Antibody edits against a Marinomonas Fis family transcriptional regulator

This site on a Fis family transcriptional regulator from Marinomonas asks a binder to handle several kinds of chemistry at once. Its helices mix acidic and basic side chains with leucines, while a neighbouring strand presents both aromatic rings and backbone groups available for hydrogen bonding.

Target: MRKTDKKLDNQIRETLTELCDELLDLQVQFQWLTHLVDYDRFPQSLKVVCIFESEQAQQAFAQSPHLASLQNNLKARLKALNIALKDVNKHLFLDNEEACERTHQGKWAERLRQH

Starting antibody Fv: VH: EVQLVESGGGLVQPGGSLRLSCAASGFRNGFYGMNWVRQAPGKGLEWVGEIRRSGQSSTTHYAESVKGRFTISRDDSKNSLYLQMNSLKTEDTAVYYCARVDAYGAGSEDGPRILDPWGQGTTVTVSS VL: DIVMTQTPLSLSVTPGQPASISCKSSQSLLNDLGYIDLNWVLQKPGQSPQRLIYEGDYLASGVPDRFSGSGSGTDFTLKISRVEAEDVGVYYCMQSLKPPTFGQGTKLEIK

Here is the predicted structure of the unmutated complex.
């Protein structure tokens, strides 16, 4: 990874950590998030994966106004880092602990490769 | 704004018990993994144990040196973490710190990645 | 247990000169997600420990860029490009792949 890619990755992680804390405060059974990226295909390769406690919680969030708010927040945060996304919906993914436990025995490294 | 404050330290005889508290402010304790780390006088840092976030059923793990004698718990309504220390030994004499695990990527099955913030510590002295 | 070995255990540096601290782990710290579970913590005199570097080479917020981390696998290095008086303290490496373990600490002093 180039020196400039490492600096950018640190900035993304810092703003996503803040986003993570905000999602926790919403009390919508959100648990944690991470990002995946290939800097040779940036920004189109950037993926933000938000993890919920259950499939029911994930579906409720996806059908709520909170989804649009999250999409707008993520877009604004990345724009502040000079990262302009054409369609934030292609970069934001929802998942849940129950599905990972059921299909991957809780092994998030294996499940996150699907994203 | 994010702070951890330990309390409950003091002087206790070998074989005695003591309960430490760690009060969290600026964040909800149950959303994060929490750790206890100690430092004996003039020595380095030694991990004592952890409690995972409530979404991971608050499972606990301990260093071998304290297993069976120490118990970590939390009370989400008081936003506090506790360390119950039983059958204390002179080698348990230390400053005890609590520390939070960063929430980013915190759902991994691996151990804690980042300890931040740390509290100011509370001193436990086990002596006859 | 993963054993963390630091060298040197003590380091005396003239202000403005570089410093380097080595940390070796008894096994690889690369986790299943491809991250390095290696952290550096600083304890300044009379203070509680504070986060310095995480995931091998990421600077924590507020840490000056004269600090850097490097390494992979089992061999890791903390570098300070120009030591300042405020850098005095004890530096610990810590692995977090398994239940955490710390190196012995490296005491940094000013000549």
């Amino acid at each position: 990874m180039r020196k400039t890619d490492k600096k950018l990755d640190n900035q993304i992680r810092e703003t996503l950590t803040e986003l993570c804390d905000e999602l926790l405060d919403l009390q919508v059974q959100f648990q944690w998030l991470t990002h995946l990226v290939d800097y040779d295909r940036f920004p189109q390769s950037l993926k933000v994966v938000c993890i919920f406690e259950s499939e029911q919680a994930q579906q409720a969030f996806a059908q709520s106004p909170h989804l649009a708010s999250l999409q707008n927040n993520l877009k604004a945060r990345l724009k502040a880092l000079n990262i302009a996304l054409k369609d934030v919906n292609k970069h934001l993914f929802l998942d849940n602990e129950e599905a990972c436990e059921r299909t991957h025995q809780g092994k998030w490294a294996e499940r996150l490769r699907q994203h | 704004e994010v702070q951890l404050v330990e309390s409950g330290g003091g002087l206790v005889q070998p074989g005695g018990s003591l309960r430490l508290s760690c009060a969290a402010s600026g964040f909800r304790n149950g959303f994060y993994g929490m750790n206890w780390v100690r430092q004996a006088p003039g020595k380095g840092l030694e991990w004592v144990g952890e409690i995972r976030r409530s979404g991971q059923s608050s499972t606990t793990h301990y260093a071998e040196s304290v297993k069976g004698r120490f118990t970590i718990s939390r009370d989400d309504s008081k936003n506090s973490l506790y360390l119950q220390m039983n059958s204390l030994k002179t080698e348990d004499t230390a400053v005890y710190y609590c520390a939070r695990v960063d929430a980013y990527g915190a759902g991994s099955e691996d151990g804690p990645r980042i300890l931040d913030p740390w509290g100011q510590g509370t001193t436990v002295t086990v002596s006859s | 247990d993963i054993v963390m070995t630091q060298t040197p255990l003590s380091l005396s540096v003239t202000p403005g000169q570089p410093a380097s601290i080595s940390c070796k782990s008894s096994q690889s710290l690369l986790n299943d997600l491809g991250y390095i579970d290696l952290n550096w913590v600083l304890q300044k005199p009379g203070q509680s420990p504070q986060r310095l570097i995480y995931e091998g080479d990421y600077l924590a917020s507020g840490v000056p860029d004269r600090f850097s981390g490097s390494g992979s696998g089992t061999d890791f290095t903390l570098k300070i490009s120009r030591v300042e008086a405020e850098d005095v303290g004890v530096y610990y490496c810590m692995q977090s792949l398994k239940p955490p373990t710390f190196g012995q600490g490296t005491k940094l002093e000013i000549k």

Antibody residues carry H: or L: for the heavy or light chain and are numbered sequentially, without an antibody numbering scheme; target residues have no prefix. All structures and outcomes here are computed, and none is measured at the bench.

Design 1. With L:L59H, the starting antibody is predicted to be far outperformed as a binder. In CDR-L2, L:Leu59 only grazes Asn10 and Glu14, whereas the histidine forms a backbone hydrogen bond with Asn10. Meanwhile L:Tyr54 loses its bond to Asn10, and H:Tyr104 settles against Thr17. The benefit may come from better seating along the helix more than from the imidazole itself. This becomes the best design so far, and the edit is carried forward.

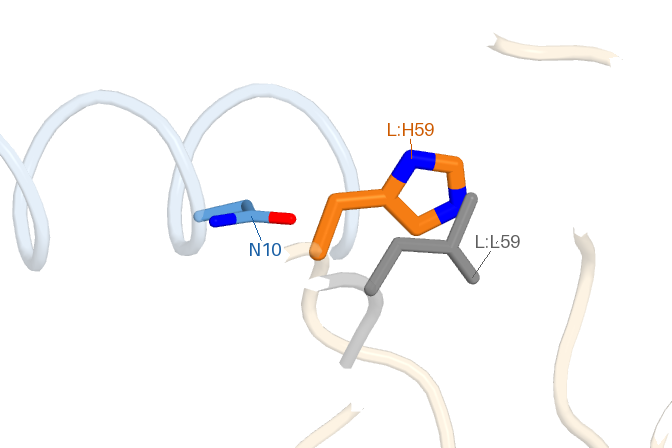
L:L59H beside target Asn10, with the old side chain gray, the new one orange and the target residue blue. Dashes in these pictures mark polar contacts in a single prediction; the discussion ignores those that don't recur across predictions.

Design 2. The predicted outcome of H:A103G is a large loss of binding, so the alanine stays. This CDR-H3 residue lightly touches Cys20, Leu24, Trp32 and Leu33, and glycine loses touch with both leucines. The methyl group may fill a small hydrophobic space or help restrain the loop.

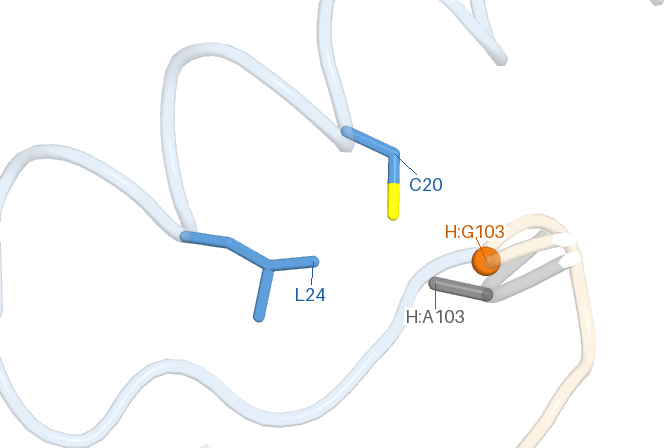
H:A103G with target Cys20 and Leu24.

Design 3. Once H:Y104W is introduced, the antibody is expected to bind much more weakly. In CDR-H3, the tyrosine lies against Arg13, Leu16, Thr17, Leu33 and Thr34, and hydrogen-bonds to Thr34 and to both side chain and backbone of His35. The tryptophan design cannot be placed reliably, so I can only infer that indole is a poor substitute for the phenol's shape and hydroxyl. Tyrosine remains.

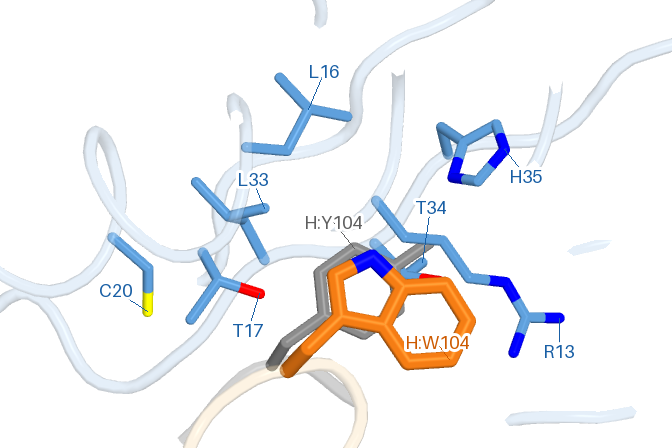
H:Y104W among target residues including Arg13, Thr34 and His35.

Design 4. Making H:Y104E leaves the best design so far as much the better predicted binder. Again there is no trustworthy geometry to inspect. Glutamate can accept hydrogen bonds, but it lacks the ring and would presumably bring a charge close to Leu16 and Leu33.

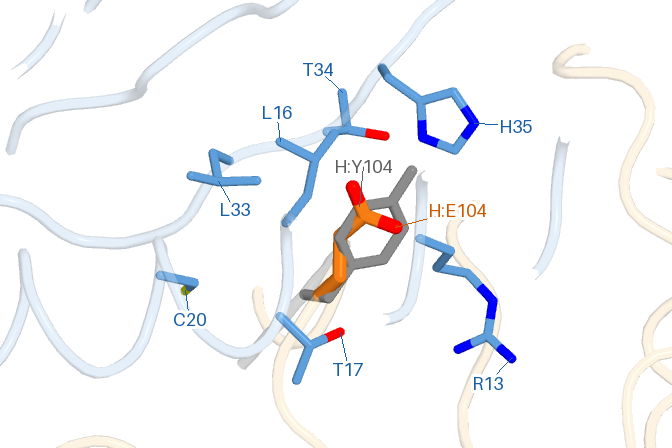
H:Y104E among target residues including Arg13, Leu16 and Leu33.

Design 5. Together, H:R53N and H:D102Y give a large computed loss of binding, and neither is kept. In CDR-H2, asparagine gives up the arginine's hydrogen bond to Gln31 and salt bridge to Glu97. In CDR-H3, where aspartate only brushes Thr17, tyrosine packs and hydrogen-bonds with Thr17 and Asp21. However, the antibody shifts, parting H:Phe31 from Leu24 and Gln27 and breaking the bond from H:Tyr32 to Asp21. Either edit could be responsible.

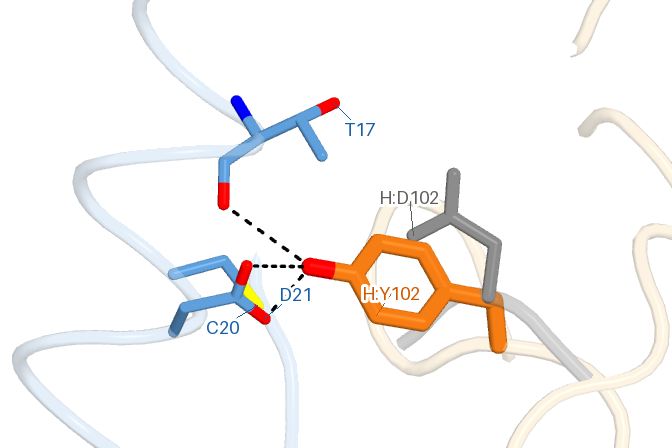
H:D102Y with target Thr17, Cys20 and Asp21.

Design 6. With H:G105S in place, the modelled antibody becomes a far weaker binder, so glycine stays. This CDR-H3 glycine pairs backbone to backbone with Leu33 in the strand. Serine preserves that bond and adds packing against Trp32 and a backbone hydrogen bond to Thr34, but both contacts gained in design 1 disappear. Accommodating even a small side chain seems to disturb the fit elsewhere.

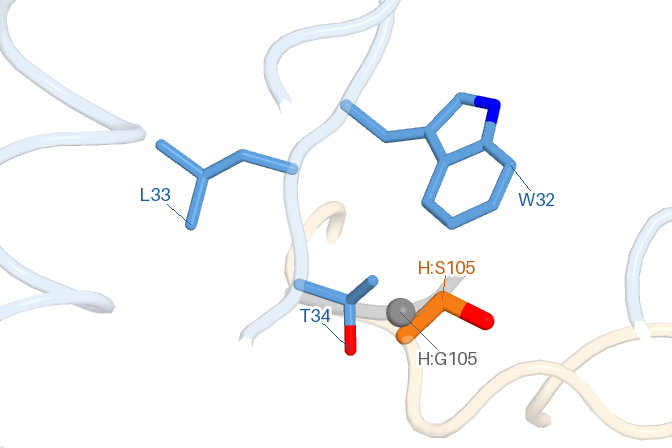
H:G105S with target Trp32, Leu33 and Thr34.

Design 7. If L:Y35E and L:Y58N go in, the best design so far stays well ahead in predicted binding. In CDR-L1, glutamate loses the faint contacts of L:Tyr35 with Arg13 and His35. In CDR-L2, L:Tyr58 covers Asp9, Asn10 and Arg13 and hydrogen-bonds to Asp9, whereas the shorter asparagine reaches only Asn10. That looks costly, though the pair does not separate the two effects.

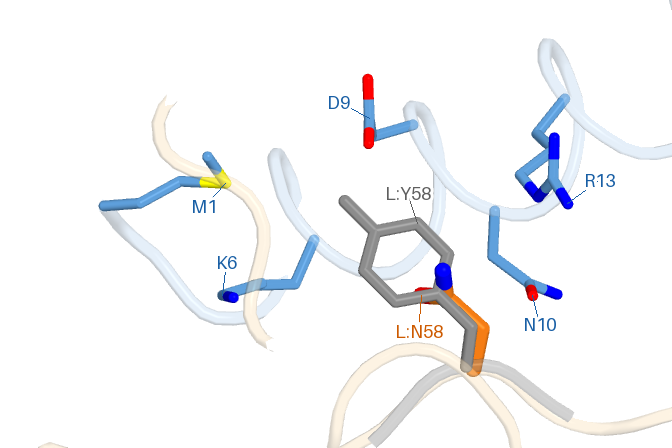
L:Y58N near target Lys6, Asp9, Asn10 and Arg13.

Design 8. The expected result of H:A103M with L:Y58E is a steep fall in binding, and both are dropped. The complex is too uncertain for its contacts to be read. Methionine may crowd the alanine's space, and glutamate would put a negative charge where tyrosine bonds to the acidic Asp9, but both explanations are conjecture.

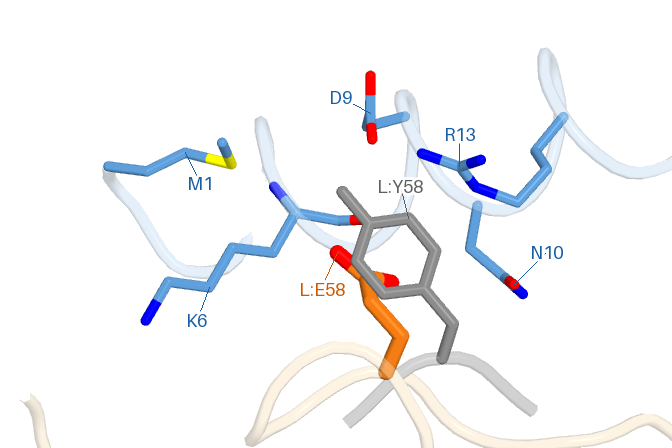
L:Y58E near target Lys6, Asp9, Asn10 and Arg13.

Design 9. Once it carries H:A103L, the antibody is predicted to bind far less tightly, so the edit is set aside. Leucine turns the alanine's light touches into packing against Leu24 and a backbone bond with Leu33, and H:Glu109 gains backbone bonds to Trp108 and Ala109. Yet H:Phe31 leaves Gln27, H:Tyr104 leaves Thr17, and H:Tyr32 loses its bond to Asp21. Taken with glycine, this suggests a narrow tolerance for size.

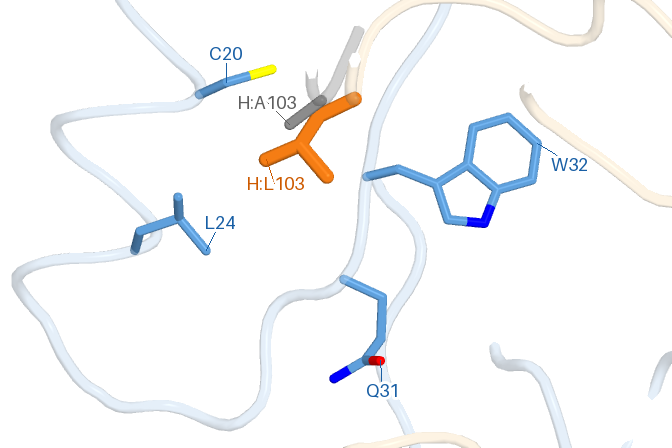
H:A103L with target Cys20, Leu24, Gln31 and Trp32.

Design 10. Against H:F31I, the best design so far remains much the stronger binder in the model. The CDR-H1 phenylalanine rests on Leu24 and Gln27, while isoleucine rests on Leu24 and Asp25. H:Arg28 gains a salt bridge to Asp25, but H:Arg53 loses its own to Glu97. The branched side chain may reposition the heavy-chain loops unfavorably.

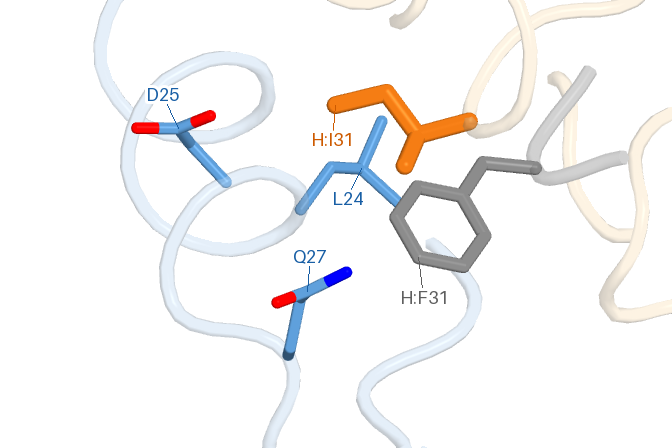
H:F31I with target Leu24, Asp25 and Gln27.

Design 11. The computed outcome of H:G105V is a large loss of binding, and glycine is retained. Valine loses the backbone bond to Leu33 and finds no lasting contact of its own. L:His59 also lets go of Asn10, although L:Asp32 gains a backbone bond to Arg113. As with serine, there appears to be little room for a side chain against the strand.

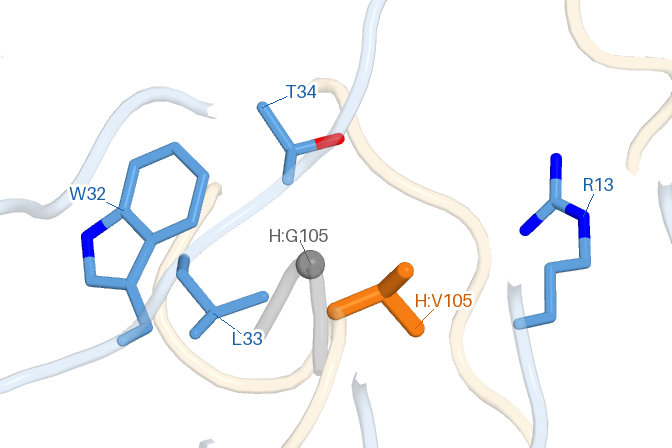
H:G105V with target Arg13, Trp32, Leu33 and Thr34.

Design 12. After L:L33I, the antibody becomes a much weaker predicted binder, so leucine stays. This CDR-L1 leucine sits against Ala109, which isoleucine only skims, while H:Asp102 gains a salt bridge to Arg13. Branching nearer the backbone may spoil the fit, but these modest changes hardly explain so large an effect.

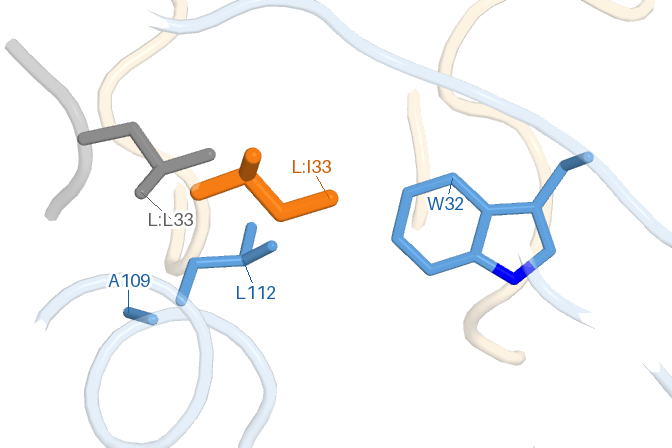
L:L33I with target Trp32, Ala109 and Leu112.

Design 13. If H:Y104L and H:G107I are both made, the best design so far keeps a wide lead in expected binding. Leucine lacks the tyrosine's hydroxyl for bonding to Thr34 and His35, and isoleucine adds bulk where the CDR-H3 glycine passes close to Trp32 and Trp108. No dependable arrangement emerges, and the cost cannot be divided between the edits.

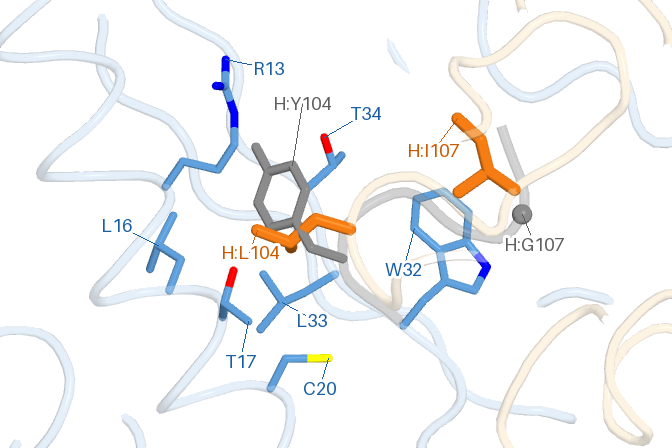
H:Y104L and H:G107I near target Leu16, Trp32, Leu33 and Thr34.

Design 14. L:Y58L brings a large predicted loss of binding and is not kept. Like asparagine, leucine holds only Asn10, giving up the hydrogen bond to Asp9 and the packing against Asp9 and Arg13. This edit isolates the position and suggests that hydrophobic bulk alone cannot replace a broad ring tipped with a hydroxyl.

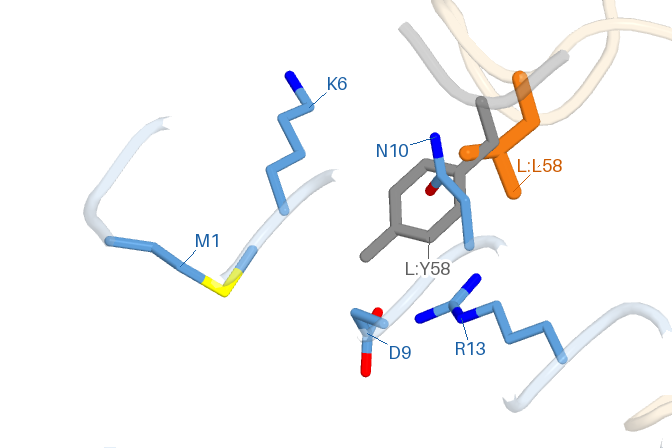
L:Y58L near target Lys6, Asp9, Asn10 and Arg13.

Design 15. Once H:G107D is introduced, modelled binding becomes far weaker, so glycine remains. Aspartate presses against Trp32, which glycine scarcely meets. H:Arg53 also comes against Trp32, and H:Phe31 loses Gln27. The contacts give no clear cause, though the loop may need glycine's flexibility, or the carboxylate may be costly to desolvate.

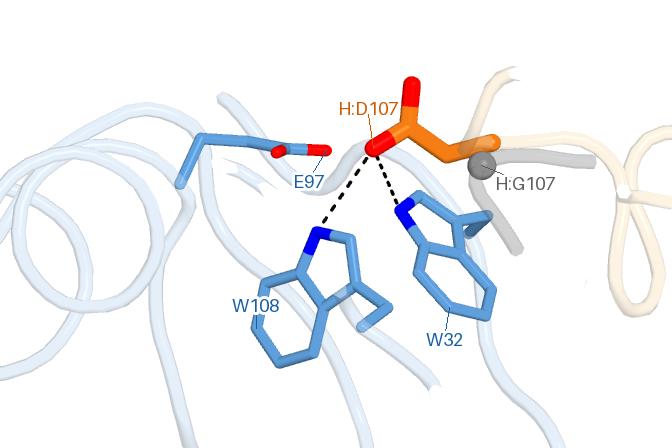
H:G107D with target Trp32, Glu97 and Trp108.

Design 16. With H:F31N and H:A106S, the best design so far is predicted to be outperformed, and both edits are kept. Asparagine gives up the phenylalanine's packing against Gln27, but stays against Leu24 and hydrogen-bonds to its backbone. In CDR-H3, serine grazes Trp32 just as alanine does. H:Arg28 gains a bond to the Asp25 backbone, and H:Asp102 a salt bridge to Arg13, though each also appears in a losing design. The new bond to Leu24 is a plausible contributor, but neither edit is tested alone.

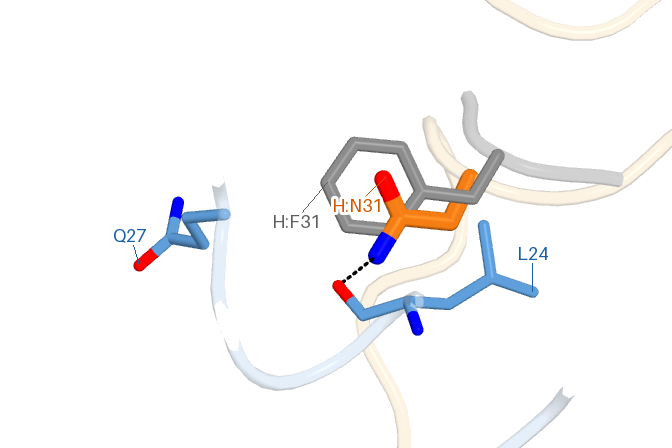
H:F31N with target Leu24 and Gln27.

The best design overall is design 16, combining L:L59H, H:F31N and H:A106S. Its interface is modelled with confidence, and it is predicted to bind far better than the starting antibody.

Final sequence: VH: EVQLVESGGGLVQPGGSLRLSCAASGFRNGNYGMNWVRQAPGKGLEWVGEIRRSGQSSTTHYAESVKGRFTISRDDSKNSLYLQMNSLKTEDTAVYYCARVDAYGSGSEDGPRILDPWGQGTTVTVSS VL: DIVMTQTPLSLSVTPGQPASISCKSSQSLLNDLGYIDLNWVLQKPGQSPQRLIYEGDYHASGVPDRFSGSGSGTDFTLKISRVEAEDVGVYYCMQSLKPPTFGQGTKLEIK

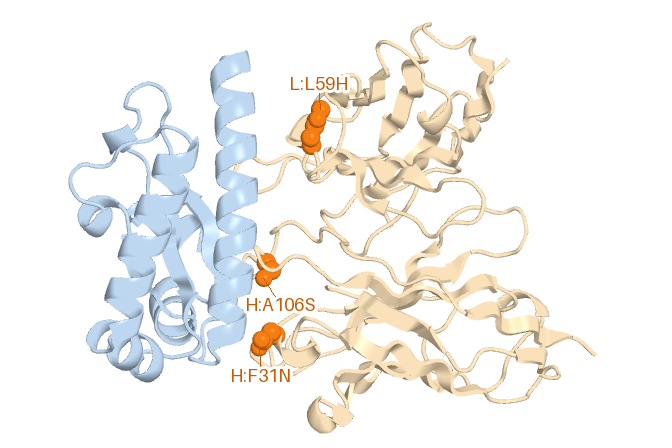
The final complex, with the target pale blue, the antibody pale orange and side chains that differ from the start as orange spheres.

The predictions favor a close-fitting CDR-H3, with H:Tyr104 bridging helix and strand, H:Gly105 pairing with the Leu33 backbone, and the small H:Ala103 and H:Gly107 on either side. On the light chain, they favor the ring and hydroxyl of L:Tyr58 at Asp9, L:His59 beside Asn10, and L:Leu33 against Ala109. Near Leu24, they favor the polar H:Asn31, at least when accompanied by H:Ser106, with H:Tyr32 bonding to Asp21 and H:Arg28 to Gln27. Complementary charges surround this core: H:Arg53 meets Glu97, L:Asp57 meets Lys6, and L:Glu55 and H:Asp102 meet Arg13, although H:Asp102 also lies near the like-charged Asp21.

The predictions argue against replacing H:Tyr104 or L:Tyr58, resizing H:Ala103, adding side chains to those two glycines, or putting isoleucine at H:31 or L:33. They also advise against accepting a new local contact without checking what it displaces across the rest of the interface.